The target is a Cyanovirin-N domain-containing protein from Candolleomyces, possibly a single domain of it.

Target sequence: MSFAKSSTDISIDASTTDLSANCRTMGGGSRRSVIRLNEYVGNNHGRFVVGGKDFGASATNIHLIQDTNNHTTYLVANLRDRFGSVRPTLLDLNSIIANKDGRLAYVGSLHTDCYPAGLIDDSFSFVRLLIHGCLGM

Starting minibinder sequence: DEEEEIREAKREIRRKFRRKRPELEKLKDPQDVLDFIYDKAGAGDPSDDATYRAMAIFAHQFRNELLRRRAAAQ

Computed backbone of the complex, before any changes:
């Protein structure tokens, strides 16, 4: 279940990369929860990397695009590439963050079967898996 | 104000890429759309947060609108 469907007051703190939300609990109440995206998201040449770390160190203009009609939440930033230029880029947080009983949780490459999808080659890479399966969610 | 700057930048992007709509519709996700318009428009002033935000908003909205139209056609 996407966290955006079961959470309100979703925000990000650009200085810490803390994603905060009021998450619905199984008991019907809500709980304020925080997850630090720097622990799970990195920067590869101006693109977000799911399963990386510390994207905030090379990011500016960190914000969210939220569309309540579609229950989507994108992390957006200008990420520095290897040439020193910045590129605007976005990442669908619904594909990597879940609400587990009022607590935000990282479920990126752990969300089922991404590993079996696309794993044919002994030189399998995590980046190739993200391109083939998990980004399409 | 900043919201107006973003809105104006978004309108300019819409005008600039009107004739590129068939090419944009072939792209698979919002990041591809964002890359397409960024590569054609260039970086410009890297401190122009409003234009960069407008590019991201356009890419999201364009893709979302396209998917909505395709779903309604089925």
């Amino acid at each position: 279940m996407s966290f955006a469907k079961s959470s309100t007051d979703i925000s990000i703190d650009a200085s810490t990369t803390d994603l905060s939300a009021n998450c619905r609990t199984m008991g019907g109440g809500s709980r304020r929860s925080v997850i630090r995206l720097n622990e799970y998201v990195g920067n590869n040449h101006g693109r977000f990397v799911v399963g990386g770390k510390d994207f905030g160190a090379s990011a500016t203009n960190i914000h969210l695009i939220q569309d309540t009609n579609n229950h989507t939440t994108y992390l957006v930033a200008n990420l520095r590439d290897r040439f020193g230029s910045v590129r605007p880029t976005l990442l669908d947080l619904n594909s990597i963050i879940a609400n587990k009983d009022g607590r935000l949780a990282y479920v990126g490459s752990l969300h089922t079967d991404c590993y079996p999808a696309g794993l044919i080659d002994d030189s399998f890479s995590f980046v190739r898996l993200l391109i083939h399966g998990c980004l399409g969610m | 104000d900043e919201e107006e700057e973003i809105r104006e930048a978004k309108r300019e992007i819409r005008r600039k890429f009107r004739r590129k709509r068939p090419e944009l519709e072939k792209l698979k996700d919002p990041q591809d759309v964002l890359d397409f318009i960024y590569d054609k428009a260039g970086a410009g002033d890297p401190s122009d947060d409003a234009t960069y935000r407008a590019m991201a908003i356009f890419a999201h909205q364009f893709r979302n609108e396209l998917l909505r139209r395709r779903a309604a056609a089925q």

Every structure and outcome here is computed, so how a design scores is a prediction and never a measurement.

We begin with R53E, which scores far below its parent, the starting design. The binder's R53, on helix 4, hydrogen-bonds to the target's N61 and rests against both N61 and H63. Glutamate bonds to H63 but loses N61. The shorter reach or the reversed charge may be responsible, and we keep arginine.

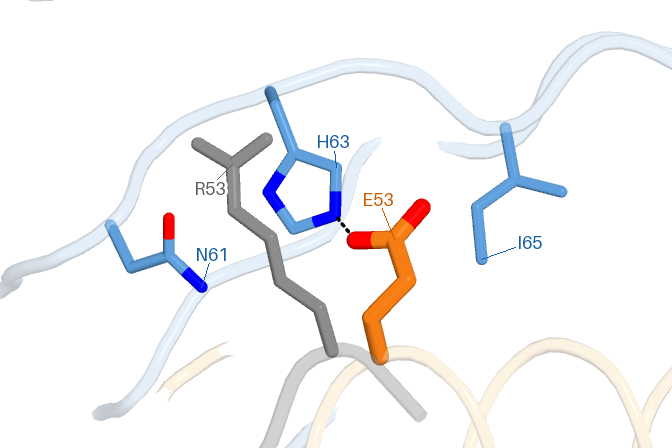
R53E near the target's N61, H63 and I65, with the old side chain gray, the new one orange and target residues blue. Throughout, dashed lines are the polar contacts of just the one model drawn; the text follows the consensus of the predictions, so the two can differ.

The next candidate, A56P/R63Y, scores above the parent. The binder's A56, on helix 4, only grazes the target, whereas proline settles against the target's V76 and P88. Nearby, the binder's M55 gains contact with P88 and its Y52 bonds to the backbone of the target's V86, although its D49 and R53 lose some packing.

Proline usually strains a helix, but here its ring plausibly fills a nonpolar hollow. Binder position 63 makes no lasting contact either way, yet we cannot separate the two effects. Both replacements go into the new parent.

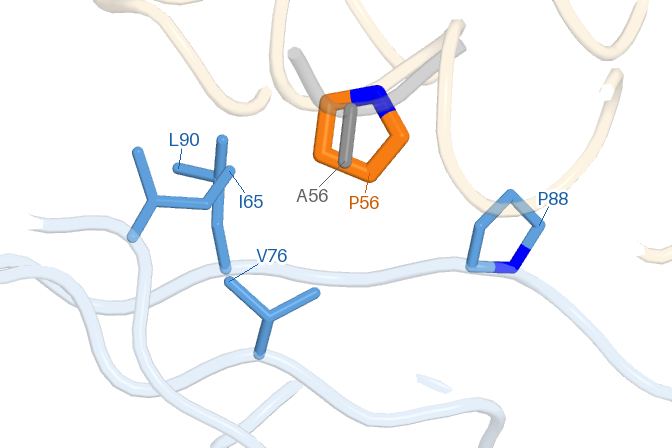
A56P among the target's I65, V76, P88 and L90.

With Y38R, the score falls far below the parent's. The binder's Y38, on helix 3, bonds to the backbone of the target's V86 and lies against R87 and P88. Arginine keeps that bond and the P88 contact, but brings a positive charge close to R87. Repulsion where there was ring packing is a likely cause, so tyrosine stays.

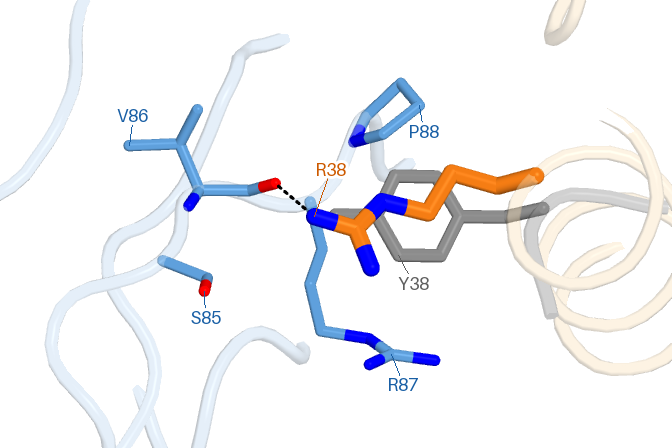
Y38R beside the target's S85, V86, R87 and P88.

L34I/R68Y also lands far below the parent. The binder's L34, on helix 3, covers the target's P88, T89 and L90. Isoleucine misses T89, and the binder shifts on the target. At binder position 68, tyrosine gives up a faint contact with the target's N70. Branching close to the backbone may make isoleucine a poor fit, though either replacement could contribute, and neither is kept.

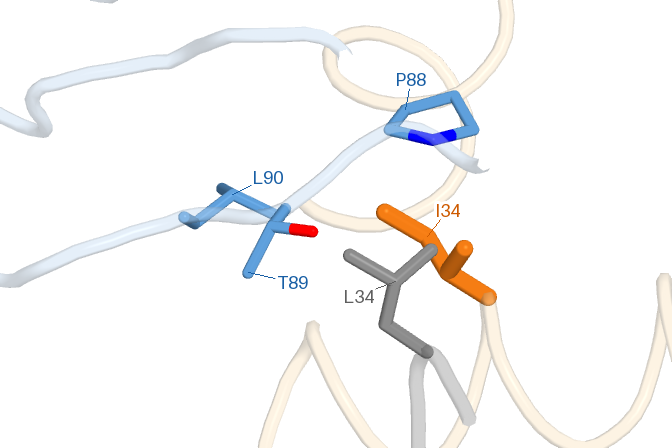
L34I against the target's P88, T89 and L90.

Now take P30M, which scores above the parent. The binder's P30, on helix 3, touches only the target's L90, while methionine reaches Y74 as well. A long, flexible, nonpolar side chain suits a leucine and an aromatic ring, and the wider coverage probably explains the gain. The binder's R53 also regains the target's N61. This candidate becomes the parent, carrying A56P/R63Y with it.

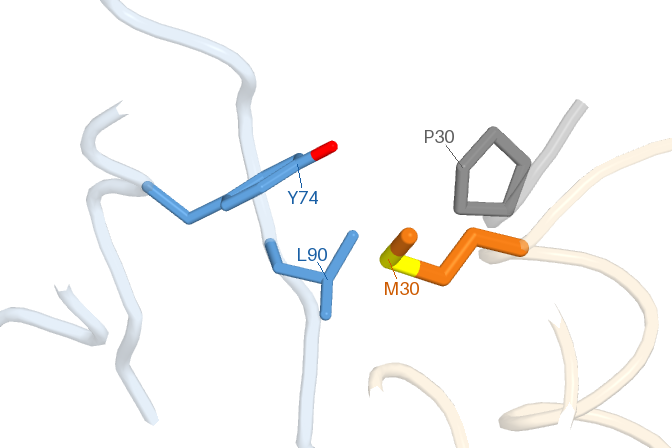
P30M with the target's Y74 and L90.

Y38F/I57E comes in far below this parent. Phenylalanine still lies against the target's R87 and P88, but has no hydroxyl to offer the V86 backbone. The binder's Y52 also loses its hold on the target's N78 and V86. Binder position 57, on helix 4, just brushes the target's I65 before and after. The contacts point toward the missing hydroxyl without isolating it, and we drop both replacements.

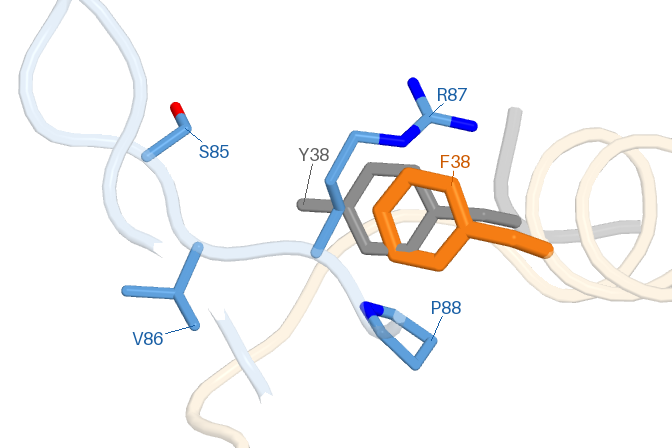
Y38F beside the target's S85, V86, R87 and P88.

For Q31L, the score is far below the parent's. The binder's Q31, on helix 3, sits against the target's R47 and T89, with hydrogen bonds to T89 and the backbone of L90. The candidate cannot be placed on the target with confidence. Leucine cannot make those side-chain bonds, which suggests that they help anchor the binder.

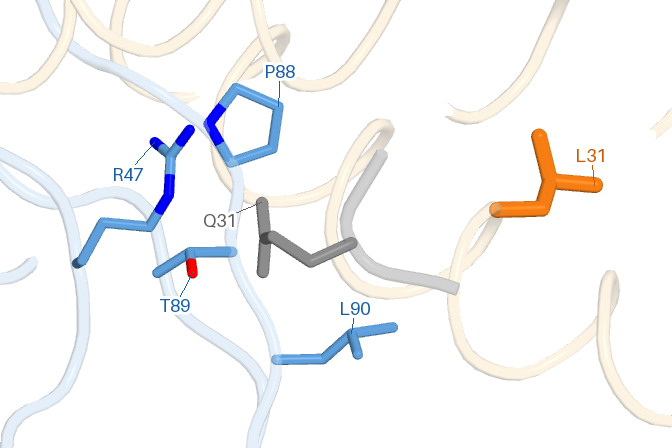
Q31L, laid onto the parent's pose, near the target's R47, P88, T89 and L90.

L34F scores below the parent. Like isoleucine, phenylalanine keeps the target's P88 and L90, loses T89 and comes with a shifted pose. The binder's Q31 loses its bond to T89, and its Y38 lets go of the target's V86 and R87. New salt bridges from the binder's D29 and D32 to the target's R47 apparently do not compensate. The site seems to want leucine's particular shape, so L34 remains.

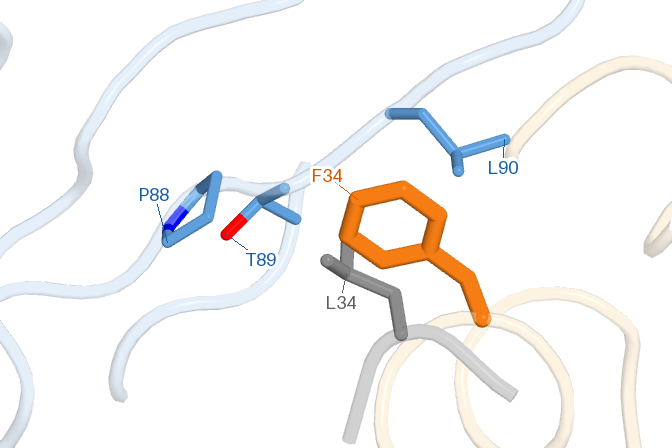
L34F against the target's P88, T89 and L90.

D35A/Y38R scores far below the parent and yields no reliable pose. The binder's D35, on helix 3, forms salt bridges with the target's R47 and R87. Alanine removes that negative charge just as arginine adds a positive one nearby. Since Y38R fared badly alone, we cannot tell what D35A costs.

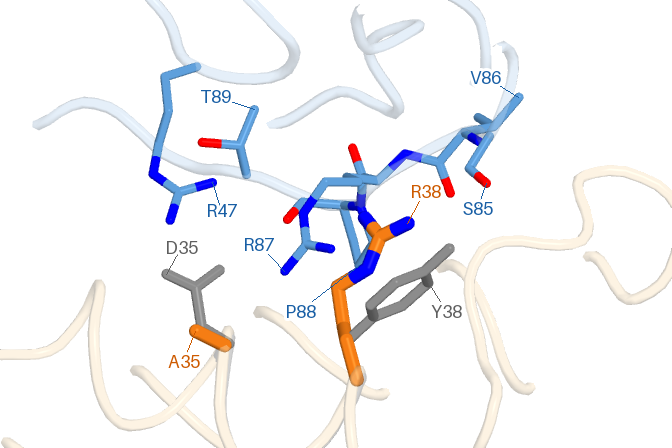
D35A/Y38R, laid onto the parent's pose, near the target's R47, V86, R87 and P88.

D39Y, one turn along helix 3, drops far below the parent. The binder's D39 makes a salt bridge with the target's R87, and tyrosine trades this for a hydrogen bond. A neutral partner seems a poor substitute for an acid here, and aspartate stays.

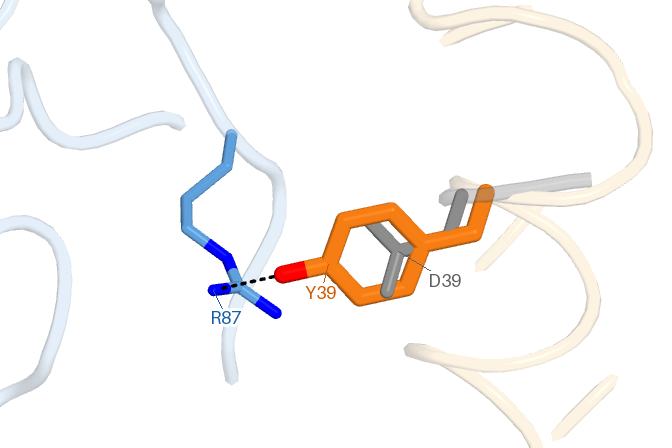
D39Y beside the target's R87.

P22A/I57E scores far below the parent too, and its position on the target is uncertain. The binder's P22, on helix 2, has no regular contact with the target, and its I57 only skims the target's I65. The contacts do not explain this result.

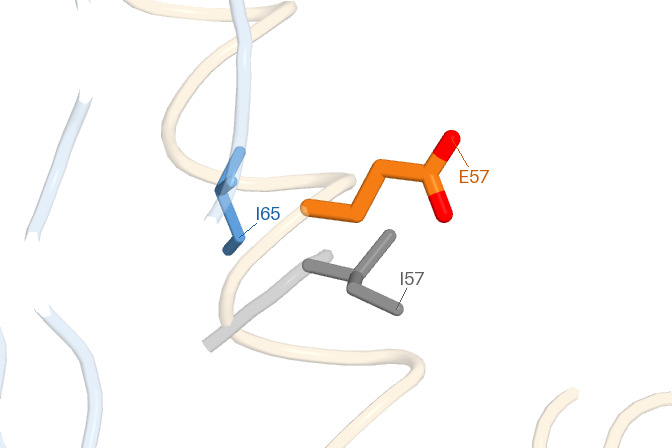
I57E, laid onto the parent's pose, near the target's I65.

I57E/Q61E scores about level with the parent, which stays in place. Glutamate at binder position 57 still skims the target's I65, and binder position 61 remains out of contact. The binder's P56 loses the target's P88 at little apparent cost. So I57E can be tolerated, at least in this pairing. That casts suspicion on its earlier partners, Y38F and P22A, without proving either responsible.

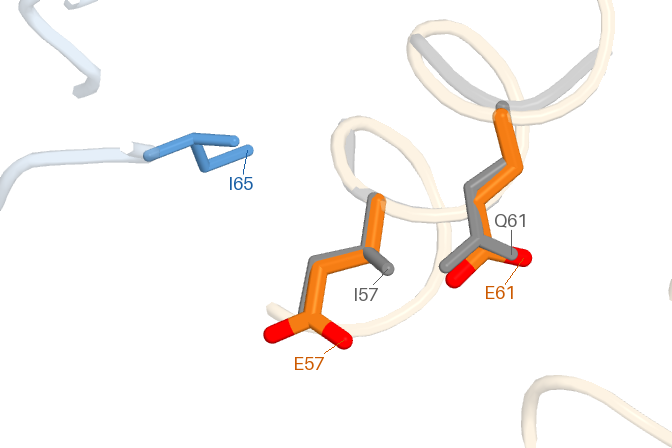
I57E/Q61E with the target's I65.

D32E/P46D finishes far below the parent. Neither binder position, 32 on helix 3 or 46 in a loop, holds a contact with the target before or after. The binder's Y52 does lose its bond to the target's V86 backbone. An indirect effect on the binder's shape is possible, but the cause is unclear.

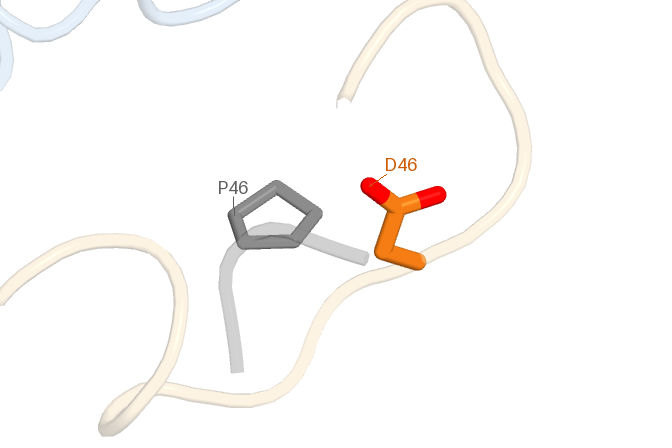
P46D, with the parent laid onto the new pose and no target residue close enough to draw.

With M55T/I57M, we again get a score far below the parent's, and no trustworthy pose. The binder's M55, on helix 4, leans on the target's P88, which the shorter, polar threonine might not reach. Threonine also suits helices less well. Methionine at binder position 57 could contribute too, and we keep neither.

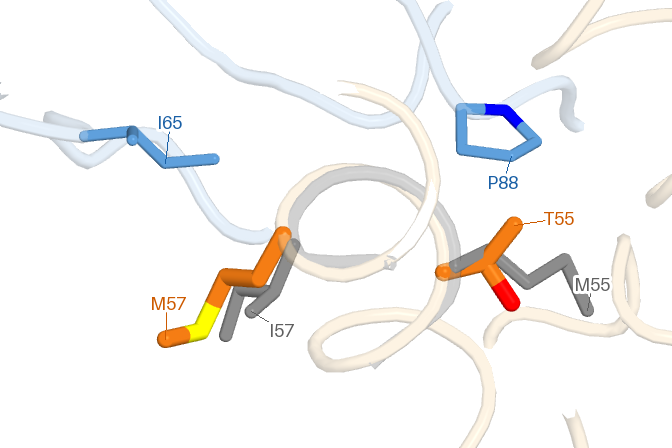
M55T/I57M, laid onto the parent's pose, near the target's I65 and P88.

H60L scores roughly the same as the parent. The binder's H60, on helix 4, touches the target's I65, D67 and Y74, and hydrogen-bonds to D67. Leucine retains only Y74. Perhaps that packing is the useful part and the bond adds little. With nothing gained, histidine stays.

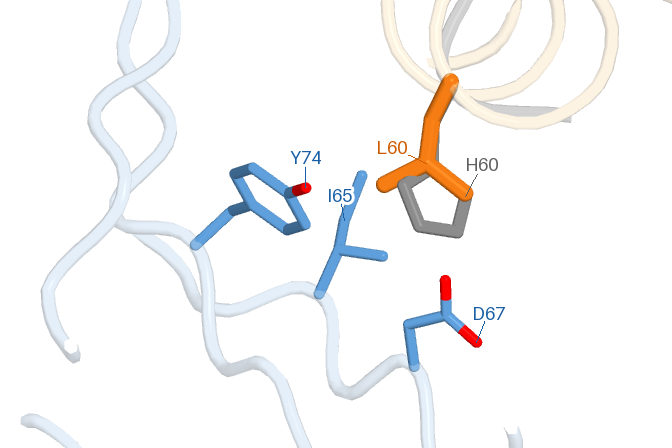
H60L among the target's I65, D67 and Y74.

L34F/D35N ends up far below the parent. Phenylalanine again misses the target's T89, and the pose shifts much as before. Asparagine forms neither of aspartate's salt bridges, making only glancing contact with the target's R47 and P88. Because L34F alone costs less, the negative charge at binder position 35 probably matters in its own right.

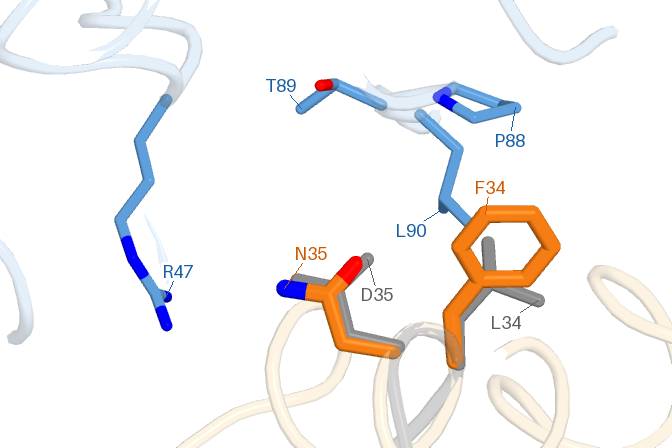
L34F/D35N, with the parent laid onto the new pose, near the target's R47, P88, T89 and L90.

D39Q/R53L scores below the parent. Glutamine at binder position 39 loses the target's R87, while leucine at binder position 53 keeps the target's N61 but loses H63. Either loss could matter, and both positions also suffered when changed alone. Neither replacement is carried forward.

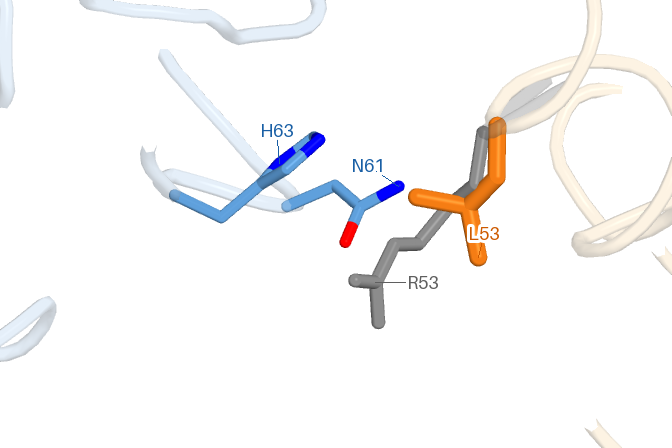
R53L near the target's N61 and H63.

The best design is therefore P30M/A56P/R63Y, which scores above the start and has a confidently predicted interface.

Final sequence: DEEEEIREAKREIRRKFRRKRPELEKLKDMQDVLDFIYDKAGAGDPSDDATYRAMPIFAHQFYNELLRRRAAAQ

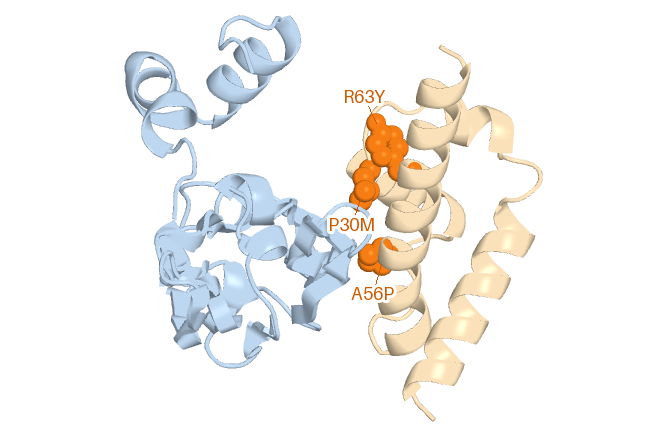
The final complex, with the target pale blue, the binder pale orange and side chains that differ from the start as orange spheres.

So what does this target want? The predictions favor a binder whose helices 3 and 4 cover the target's strand from V86 to L90 and the nearby Y74 and V76. For packing, they favor a long nonpolar side chain such as methionine at binder position 30 and leucine at 34. They also favor keeping the binder's Y52, M55 and P56 around the target's P88, although none of these is tested alone.

For polar contacts, the predictions favor the binder's Q31 and Y38, which bond to the target's backbone. They favor acids at binder positions 35 and 39 to meet the target's arginines, and arginine at 53 beside the target's N61 and H63. Binder position 60 accepts leucine, and 57 accepts glutamate in one pairing.

They disfavor a positive charge beside the target's R87, neutral replacements for those two acids, and isoleucine or phenylalanine at binder position 34. Even positions away from the target deserve care, since changes there can come with large predicted losses.